Designing a nanobody against a DnaA N-terminal domain-containing protein

The target is a DnaA N-terminal domain-containing protein from an unclassified Bosea, and the sequence used here may be just one domain of it. The site is mostly helical, with a short strand and loops alongside, and it mixes hydrophobic side chains with polar and charged ones.

Target sequence: MAVVPWYDEDDFADLLAIGGHDTDPRQSYQIWYRSAMQSVDDLLRAGNAVAFVTIKPQAYVTWLAGRENTPEMRRRYAEHLATEPREKADAAEANRLG

Starting nanobody: QVQLQESGGGLVQAGGSLRLSCAASERTFSDYDFGWFRQAPGREREFLAQIFVSIDETYYAESVKDRTTISRDNAKNTVYLEMNNLNADDTGIYFCAAQKFDIFLLTPEFLYWGQGTQVTVSS

Computed backbone of the complex, before any changes:
Amino acid sequence: MAVVPWYDEDDFADLLAIGGHDTDPRQSYQIWYRSAMQSVDDLLRAGNAVAFVTIKPQAYVTWLAGRENTPEMRRRYAEHLATEPREKADAAEANRLG
Amino acid sequence: QVQLQESGGGLVQAGGSLRLSCAASERTFSDYDFGWFRQAPGREREFLAQIFVSIDETYYAESVKDRTTISRDNAKNTVYLEMNNLNADDTGIYFCAAQKFDIFLLTPEFLYWGQGTQVTVSS
């Protein structure tokens, strides 16, 4: 299972505005989209199942907590999102009052 | 790693056309995306066109899309740039570049660059 970060077109400019090494404000969403689709196609051809996680800029900035916006941090955040609902559900169930 | 070599530059008359070639080393040609860029003296490097090899799609800078074609010959591991109706503003060094896109990137990181080929447009 490969976790794939995804960005809505309306959010893309805000993602670039966070700043960082690979955040050229002139970058086209259409170039990102085609590049991402090619990467997904490559993963599928290699035999991987893929799980898409949508990254929202505001929630991501909060999670970054001042750390630099890098491809590695986006990877970590995507993996965090892929596991967060189960962890919170498990914690909420454990904390439930009898 | 891929190695890239541009050719086809030189002196061209205004109104004429250019056809540049970018020969890529190695049989892994289809693993990469390719782009063409140019740089005029005293200016920033300018994106012209990109080809997404495995999904067979292209993308062009708006300023040149009406007169520009990027293409490929997989048997020759070569990417081409054709541009018509040249003018003096098209003078510069033309670069071929390649990347293997990391899904966690927002902006392409073209890590592999040719040495460039000079195109000079005269009137």
């Amino acid at each position: 299972m490969a976790v794939v970060p995804w960005y809505d077109e309306d959010d893309f400019a805000d993602l670039l505005a966070i700043g960082g090494h690979d955040t050229d404000p002139r970058q086209s969403y259409q170039i990102w989209y085609r590049s991402a689709m090619q990467s997904v196609d490559d993963l599928l051809r290699a035999g991987n199942a893929v799980a898409f996680v949508t990254i929202k800029p505001q929630a991501y900035v909060t999670w970054l907590a001042g750390r630099e916006n890098t491809p590695e941090m986006r990877r970590r955040y995507a993996e965090h999102l892929a596991t967060e609902p189960r962890e919170k559900a498990d914690a909420a169930e454990a904390n439930r009052l009898g | 790693q891929v190695q890239l070599q541009e050719s086809g530059g030189g002196l061209v008359q205004a109104g004429g056309s250019l056809r540049l070639s970018c020969a890529a080393s190695e049989r892994t040609f289809s693993d990469y995306d390719f782009g063409w860029f140019r740089q005029a003296p005293g200016r920033e490097r300018e994106f012209l066109a990109q080809i997404f090899v495995s999904i067979d799609e292209t993308y062009y800078a708006e300023s040149v899309k009406d007169r520009t074609t990027i293409s490929r010959d997989n048997a020759k591991n070569t990417v081409y740039l054709e541009m018509n109706n040249l003018n003096a503003d098209d003078t510069g060094i033309y670069f071929c570049a390649a990347q293997k896109f990391d899904i966690f990137l927002l902006t392409p990181e073209f890590l592999y660059w040719g040495q460039g080929t000079q195109v000079t447009v005269s009137s």

All structures and effects on binding described here come from computation, with none measured. Numbering runs sequentially along each chain rather than by an antibody scheme. Edited residues always belong to the binder, and the residues they touch belong to the target. Each variant is built from and compared with the parent, the best design so far.

At the start, the binder's CDR2 lies along the target helix bearing I31, R34 and Q38. Its CDR3 spreads hydrophobic side chains across the target's P5, L15, L16, A36 and R74.

F52L, in CDR2, underperforms in silico. Phenylalanine rests on the target's I31, R34 and S35, whereas leucine finds no lasting contact. The binder's neighboring V53 and S54 also lose their backbone hydrogen bonds to target Q38, which suggests that the ring helps seat this loop.

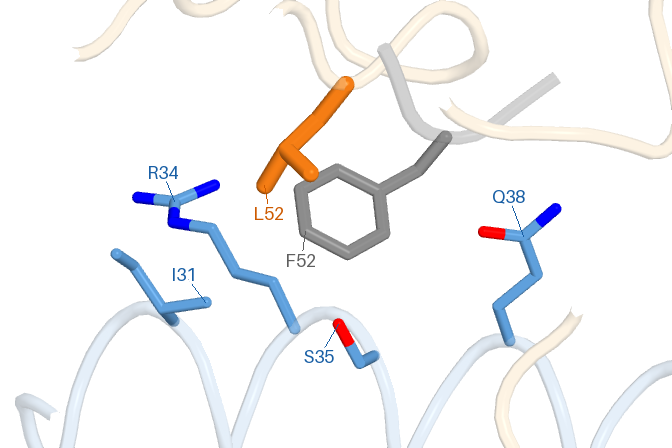
F52L beside target I31, R34, S35 and Q38, with the old side chain in gray, the new one in orange and target residues in blue. Each close-up shows one of several predicted models, with close polar atoms joined by dashes; the text goes by what most predictions agree on, which may be fewer bonds.

T107I with L111K, both in CDR3, is predicted to be beneficial. Threonine hydrogen-bonds to the backbone of the target's D22 and D24, and isoleucine gives up those bonds to lie against D22 and Q27. Position 111 has no persistent contact before or after. That makes isoleucine the more obvious contributor, but the edits are not tested apart. Both pass into the new parent.

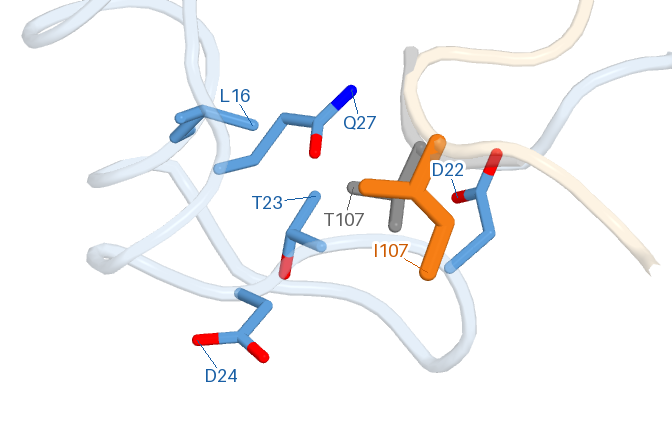
T107I near target D22, T23, D24 and Q27.

With F101L and I103F in CDR3, computed binding goes down sharply. In the parent, F101 covers the target's W32 and S35, while I103 fits among V4, P5, A36 and S39. The variant cannot be placed reliably on the target, so there are no new contacts to interpret.

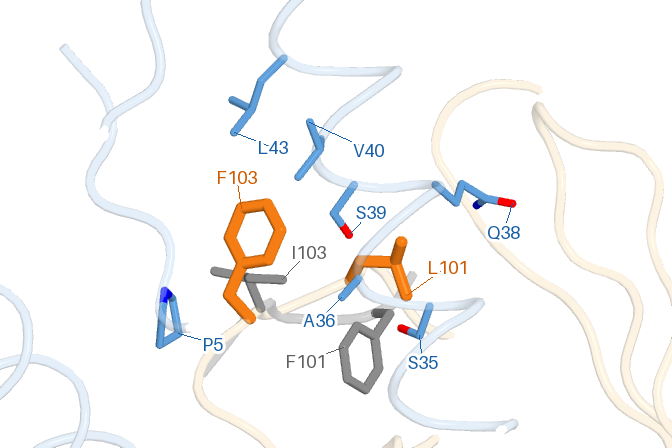
I103F and F101L with target P5, S35, A36 and S39.

The CDR3 pair L106D and I107N is predicted to be strongly deleterious, and again no dependable pose emerges. The parent's L106 sits among target Y7, L15, L16 and R74, with I107 against D22 and Q27. Burying polar groups in place of hydrocarbon costs hydration, a plausible reason for the result.

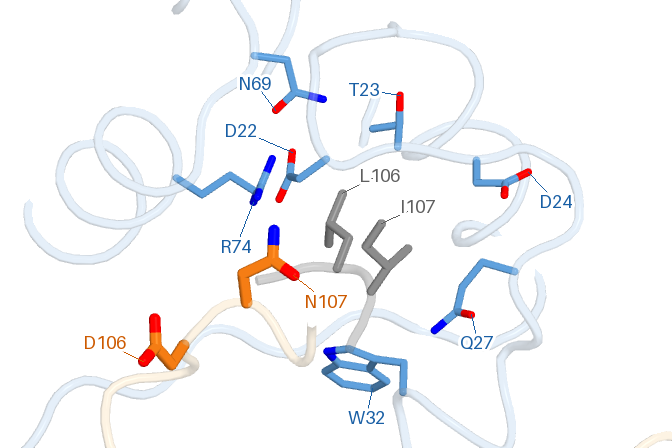
L106D and I107N, laid onto the parent's pose, near target D22, Q27 and R74.

F104I with I107V underperforms by a wide margin in silico. The CDR3 ring at 104 spans the target's P5, P71, R74 and R75. Isoleucine retains only P71 and the backbone hydrogen bond to R74, while valine at 107 trades D22 for T23. The shrunken footprint at 104 is a likely cost, though valine may share responsibility.

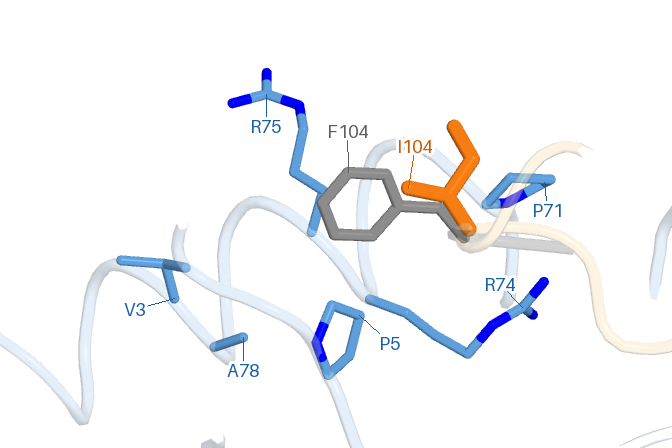
F104I among target P5, P71, R74 and R75.

F52L, now on the parent carrying I107 and K111, sends computed binding far down. Phenylalanine lies on target R34 and S35, but leucine only grazes R34 and Q38. The backbone hydrogen bonds from the binder's V53 and S54 to Q38 disappear again.

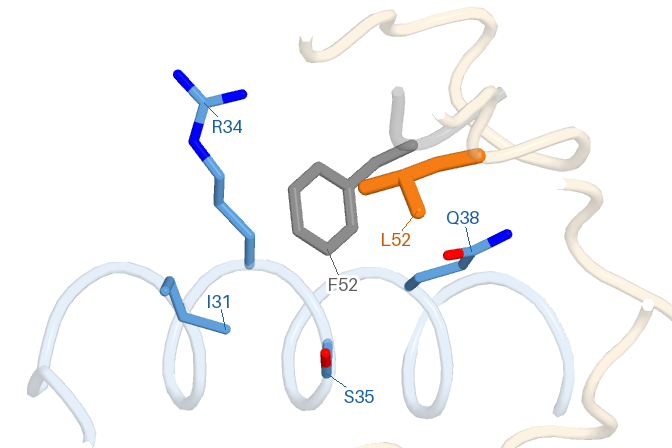
F52L beside target R34, S35 and Q38.

S54P and Y59W, both in CDR2, are together predicted to be highly deleterious. Serine hydrogen-bonds to the target's Q38 and D42. Proline, with neither a hydroxyl nor a backbone NH, simply leans on S35 and Q38. Tryptophan at 59 keeps I31 and reaches Q27, but loses tyrosine's contact with Q30 and its hydrogen bond to S28. A new salt bridge from binder D102 to target R75 evidently does not compensate.

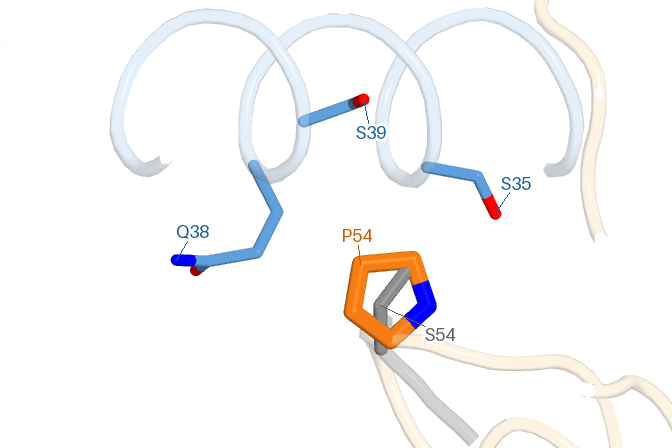
S54P near target S35, Q38 and S39, with the old binder laid onto the new pose.

F52L combined with S54K outperforms the parent in silico. Leucine still makes only glancing contact, here with the target's I31 and S35. Lysine gives up serine's hydrogen bonds, but lies along Q38 and forms a salt bridge with D42. Since F52L alone fared much worse on this same parent, S54K accounts for the turnaround, probably through that charge pairing. Whether leucine contributes anything alongside lysine is untested. Both edits are carried forward.

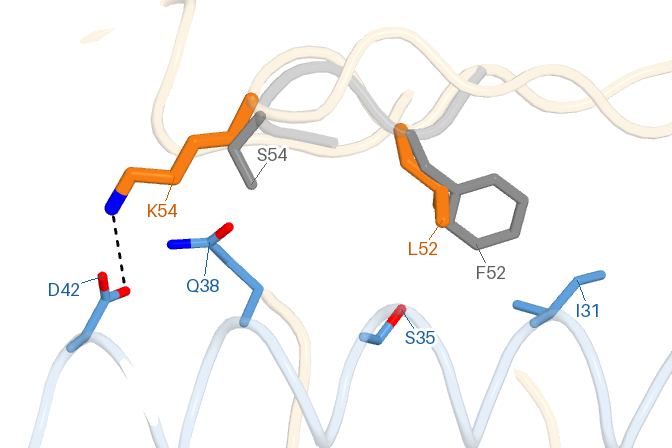
S54K and F52L with target I31, S35, Q38 and D42, with the old binder laid onto the new pose.

E57Y, in CDR2, lowers computed binding greatly. Glutamate forms a salt bridge with the target's R34. Tyrosine touches both R34 and I31 but has no charge to offer, and the binder's F101 slips off target W32 and A36. The negative charge appears to be worth more here than extra surface.

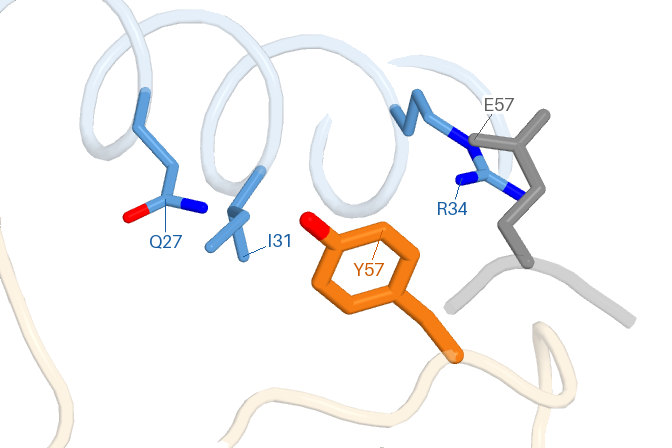
E57Y next to target Q27, I31 and R34.

For F101M, the prediction is strongly deleterious. Phenylalanine lies across the target's W32, S35, A36 and S39, while methionine merely brushes the two serines. The binder's I103 also loses its backbone hydrogen bond to W32. Methionine is hydrophobic too, so the ring's flat, rigid shape seems to matter.

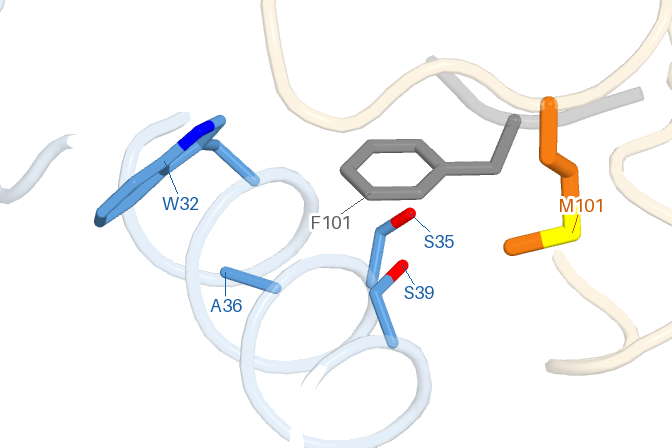
F101M against target W32, S35, A36 and S39.

Y59E with F101L falls far below the parent in silico. The edits remove one ring from the target's Q27, Q30 and I31, and another from the patch around W32 and A36. No trustworthy pose results, and the two contributions cannot be separated.

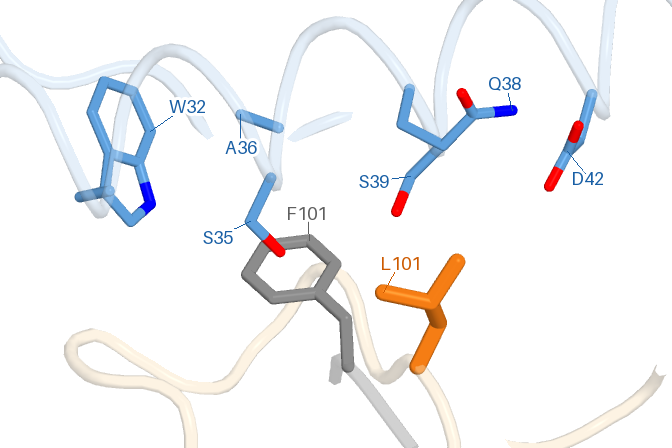
F101L near target W32, S35, A36 and S39.

With F104W, computed binding goes up. Tryptophan keeps phenylalanine's contacts with target P5, P71, R74, R75 and A78, along with the backbone hydrogen bond to R74, and extends to V4. The binder's I103 and L106 also pick up target V4 and Y7, respectively. Proline rings and the flanks of arginines are good partners for an aromatic face, and the larger indole probably covers them more fully. This variant becomes the parent.

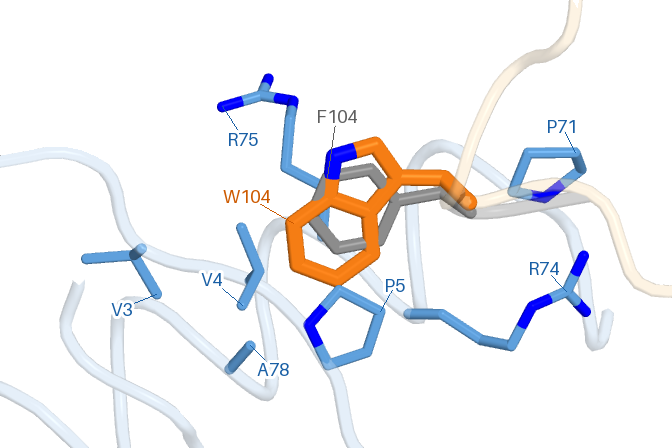
F104W among target V4, P5, P71, R74, R75 and A78.

L106E is predicted to be deleterious. Leucine nestles among the target's Y7, F12, L15, L16 and R74. Glutamate stays against F12, L15 and L16 and gains a salt bridge with R74, but loses Y7. The ion pair probably fails to repay the cost of putting a charge in a largely hydrophobic pocket.

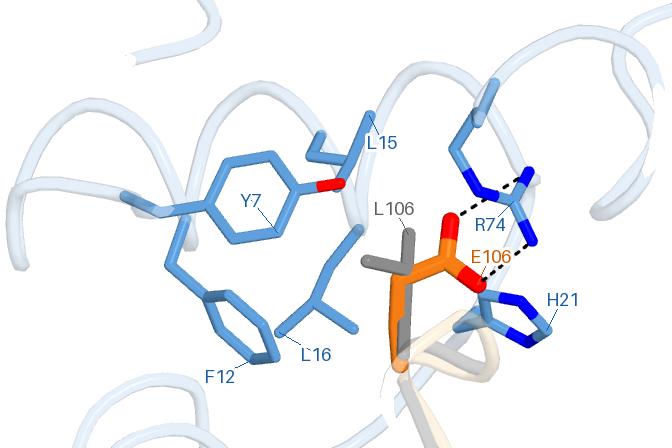
L106E with target Y7, F12, L15, L16 and R74.

Y59L with W104I underperforms in silico. Leucine holds on to target I31 but lets go of Q27 and Q30. Isoleucine loses V4 and A78, although it adds a backbone hydrogen bond to Y7. The pose shifts, and the binder's framework residue Y60 loses its backbone hydrogen bond to target Q27. Either smaller side chain could be responsible.

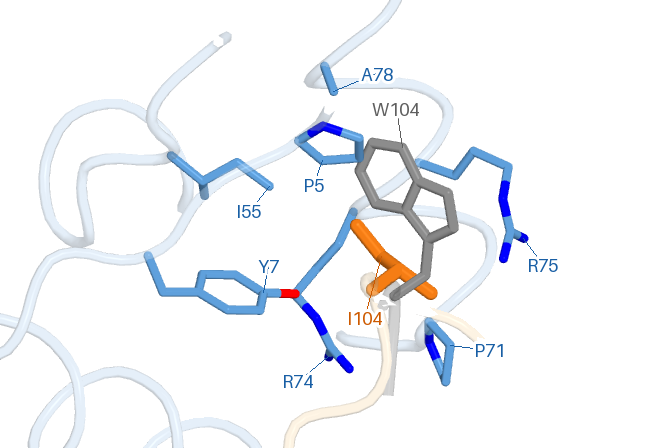
W104I near target P5, Y7, P71, R74 and R75.

Computed binding drops steeply with Y59K and I103F. Lysine leaves tyrosine's patch on target Q27, Q30 and I31 to hydrogen-bond with T23, and the bond from binder Y60 to Q27 is lost. Phenylalanine at 103 keeps V4, P5 and A36 and reaches on to S39, V40 and L43, though it no longer presses on W32. Its wider reach does not save the pair, and its own effect remains unknown.

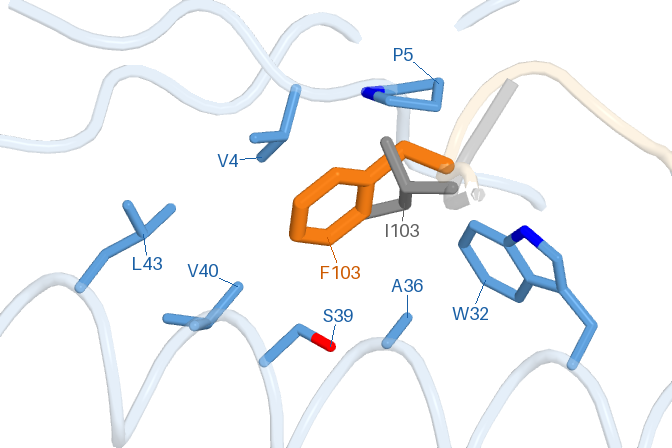
I103F among target V4, P5, A36, S39, V40 and L43.

I107Y is predicted to be markedly deleterious. In this parent, isoleucine rests on the target's H21, and tyrosine keeps that contact while adding a hydrogen bond to it. These local contacts do not explain the result. Farther away, the binder's Y59 and Y60 both lose hold of target Q27, so the bulkier ring may disturb how the nanobody sits.

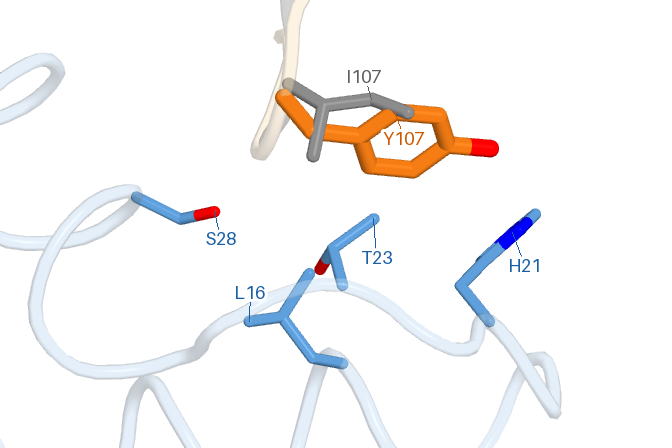
I107Y beside target L16, H21 and T23.

F101Y with I103V underperforms badly in silico. Tyrosine hydrogen-bonds to the backbone of target A36, but of phenylalanine's packing partners it keeps only S35. The shorter valine stays on P5 and A36 while its side chain loses V4 and W32. Looser packing at either position could outweigh the new bond.

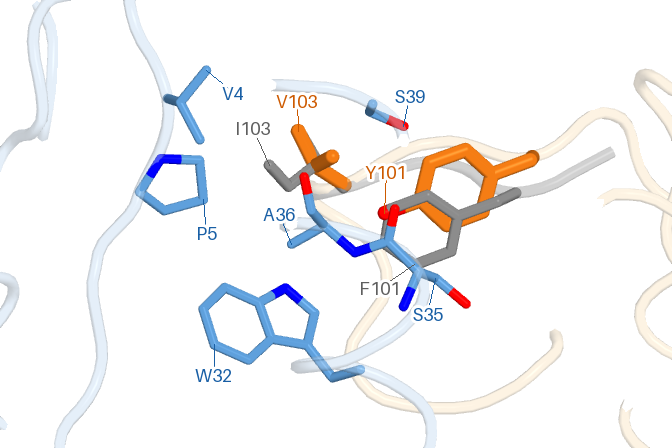
I103V and F101Y with target V4, P5, W32, S35 and A36.

The best design overall carries F52L, S54K, F104W, T107I and L111K. It far outperforms the starting nanobody in silico, and its interface is predicted with confidence.

Final sequence: QVQLQESGGGLVQAGGSLRLSCAASERTFSDYDFGWFRQAPGREREFLAQILVKIDETYYAESVKDRTTISRDNAKNTVYLEMNNLNADDTGIYFCAAQKFDIWLLIPEFKYWGQGTQVTVSS

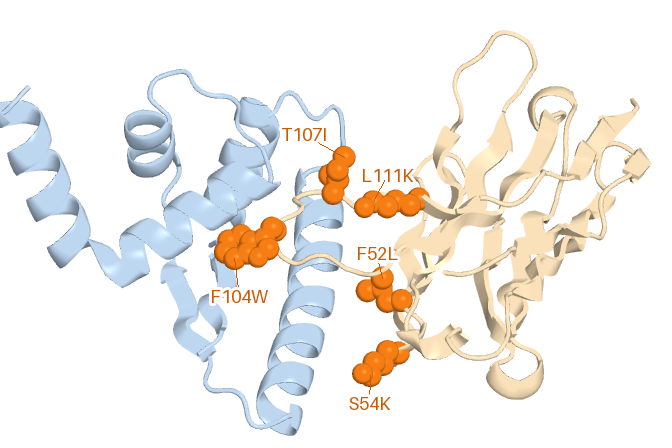
The whole final complex, with the target in pale blue, the binder in pale orange and side chains that differ from the start as orange spheres.

The predictions favor a hydrophobic CDR3 with closely matched shapes. That means phenylalanine at 101 over the target's W32 and A36, tryptophan at 104 between P5 and the helix bearing R74, and leucine at 106 in the pocket by L15 and L16. Isoleucine is the favored choice at 103 and 107, though the evidence comes mostly from paired edits.

In CDR2, the predictions favor complementary charges: lysine at 54 for the target's D42 and glutamate at 57 for its R34. Tyrosine at 59 is worth keeping over I31, although it is never changed alone. The computed results argue against a negative charge at 106, a bulky ring at 107, smaller or more flexible replacements for the rings at 101 and 104, and leucine at 52 without lysine at 54. On this target, a new hydrogen bond or salt bridge is a poor guide to predicted binding when it comes at the expense of packing.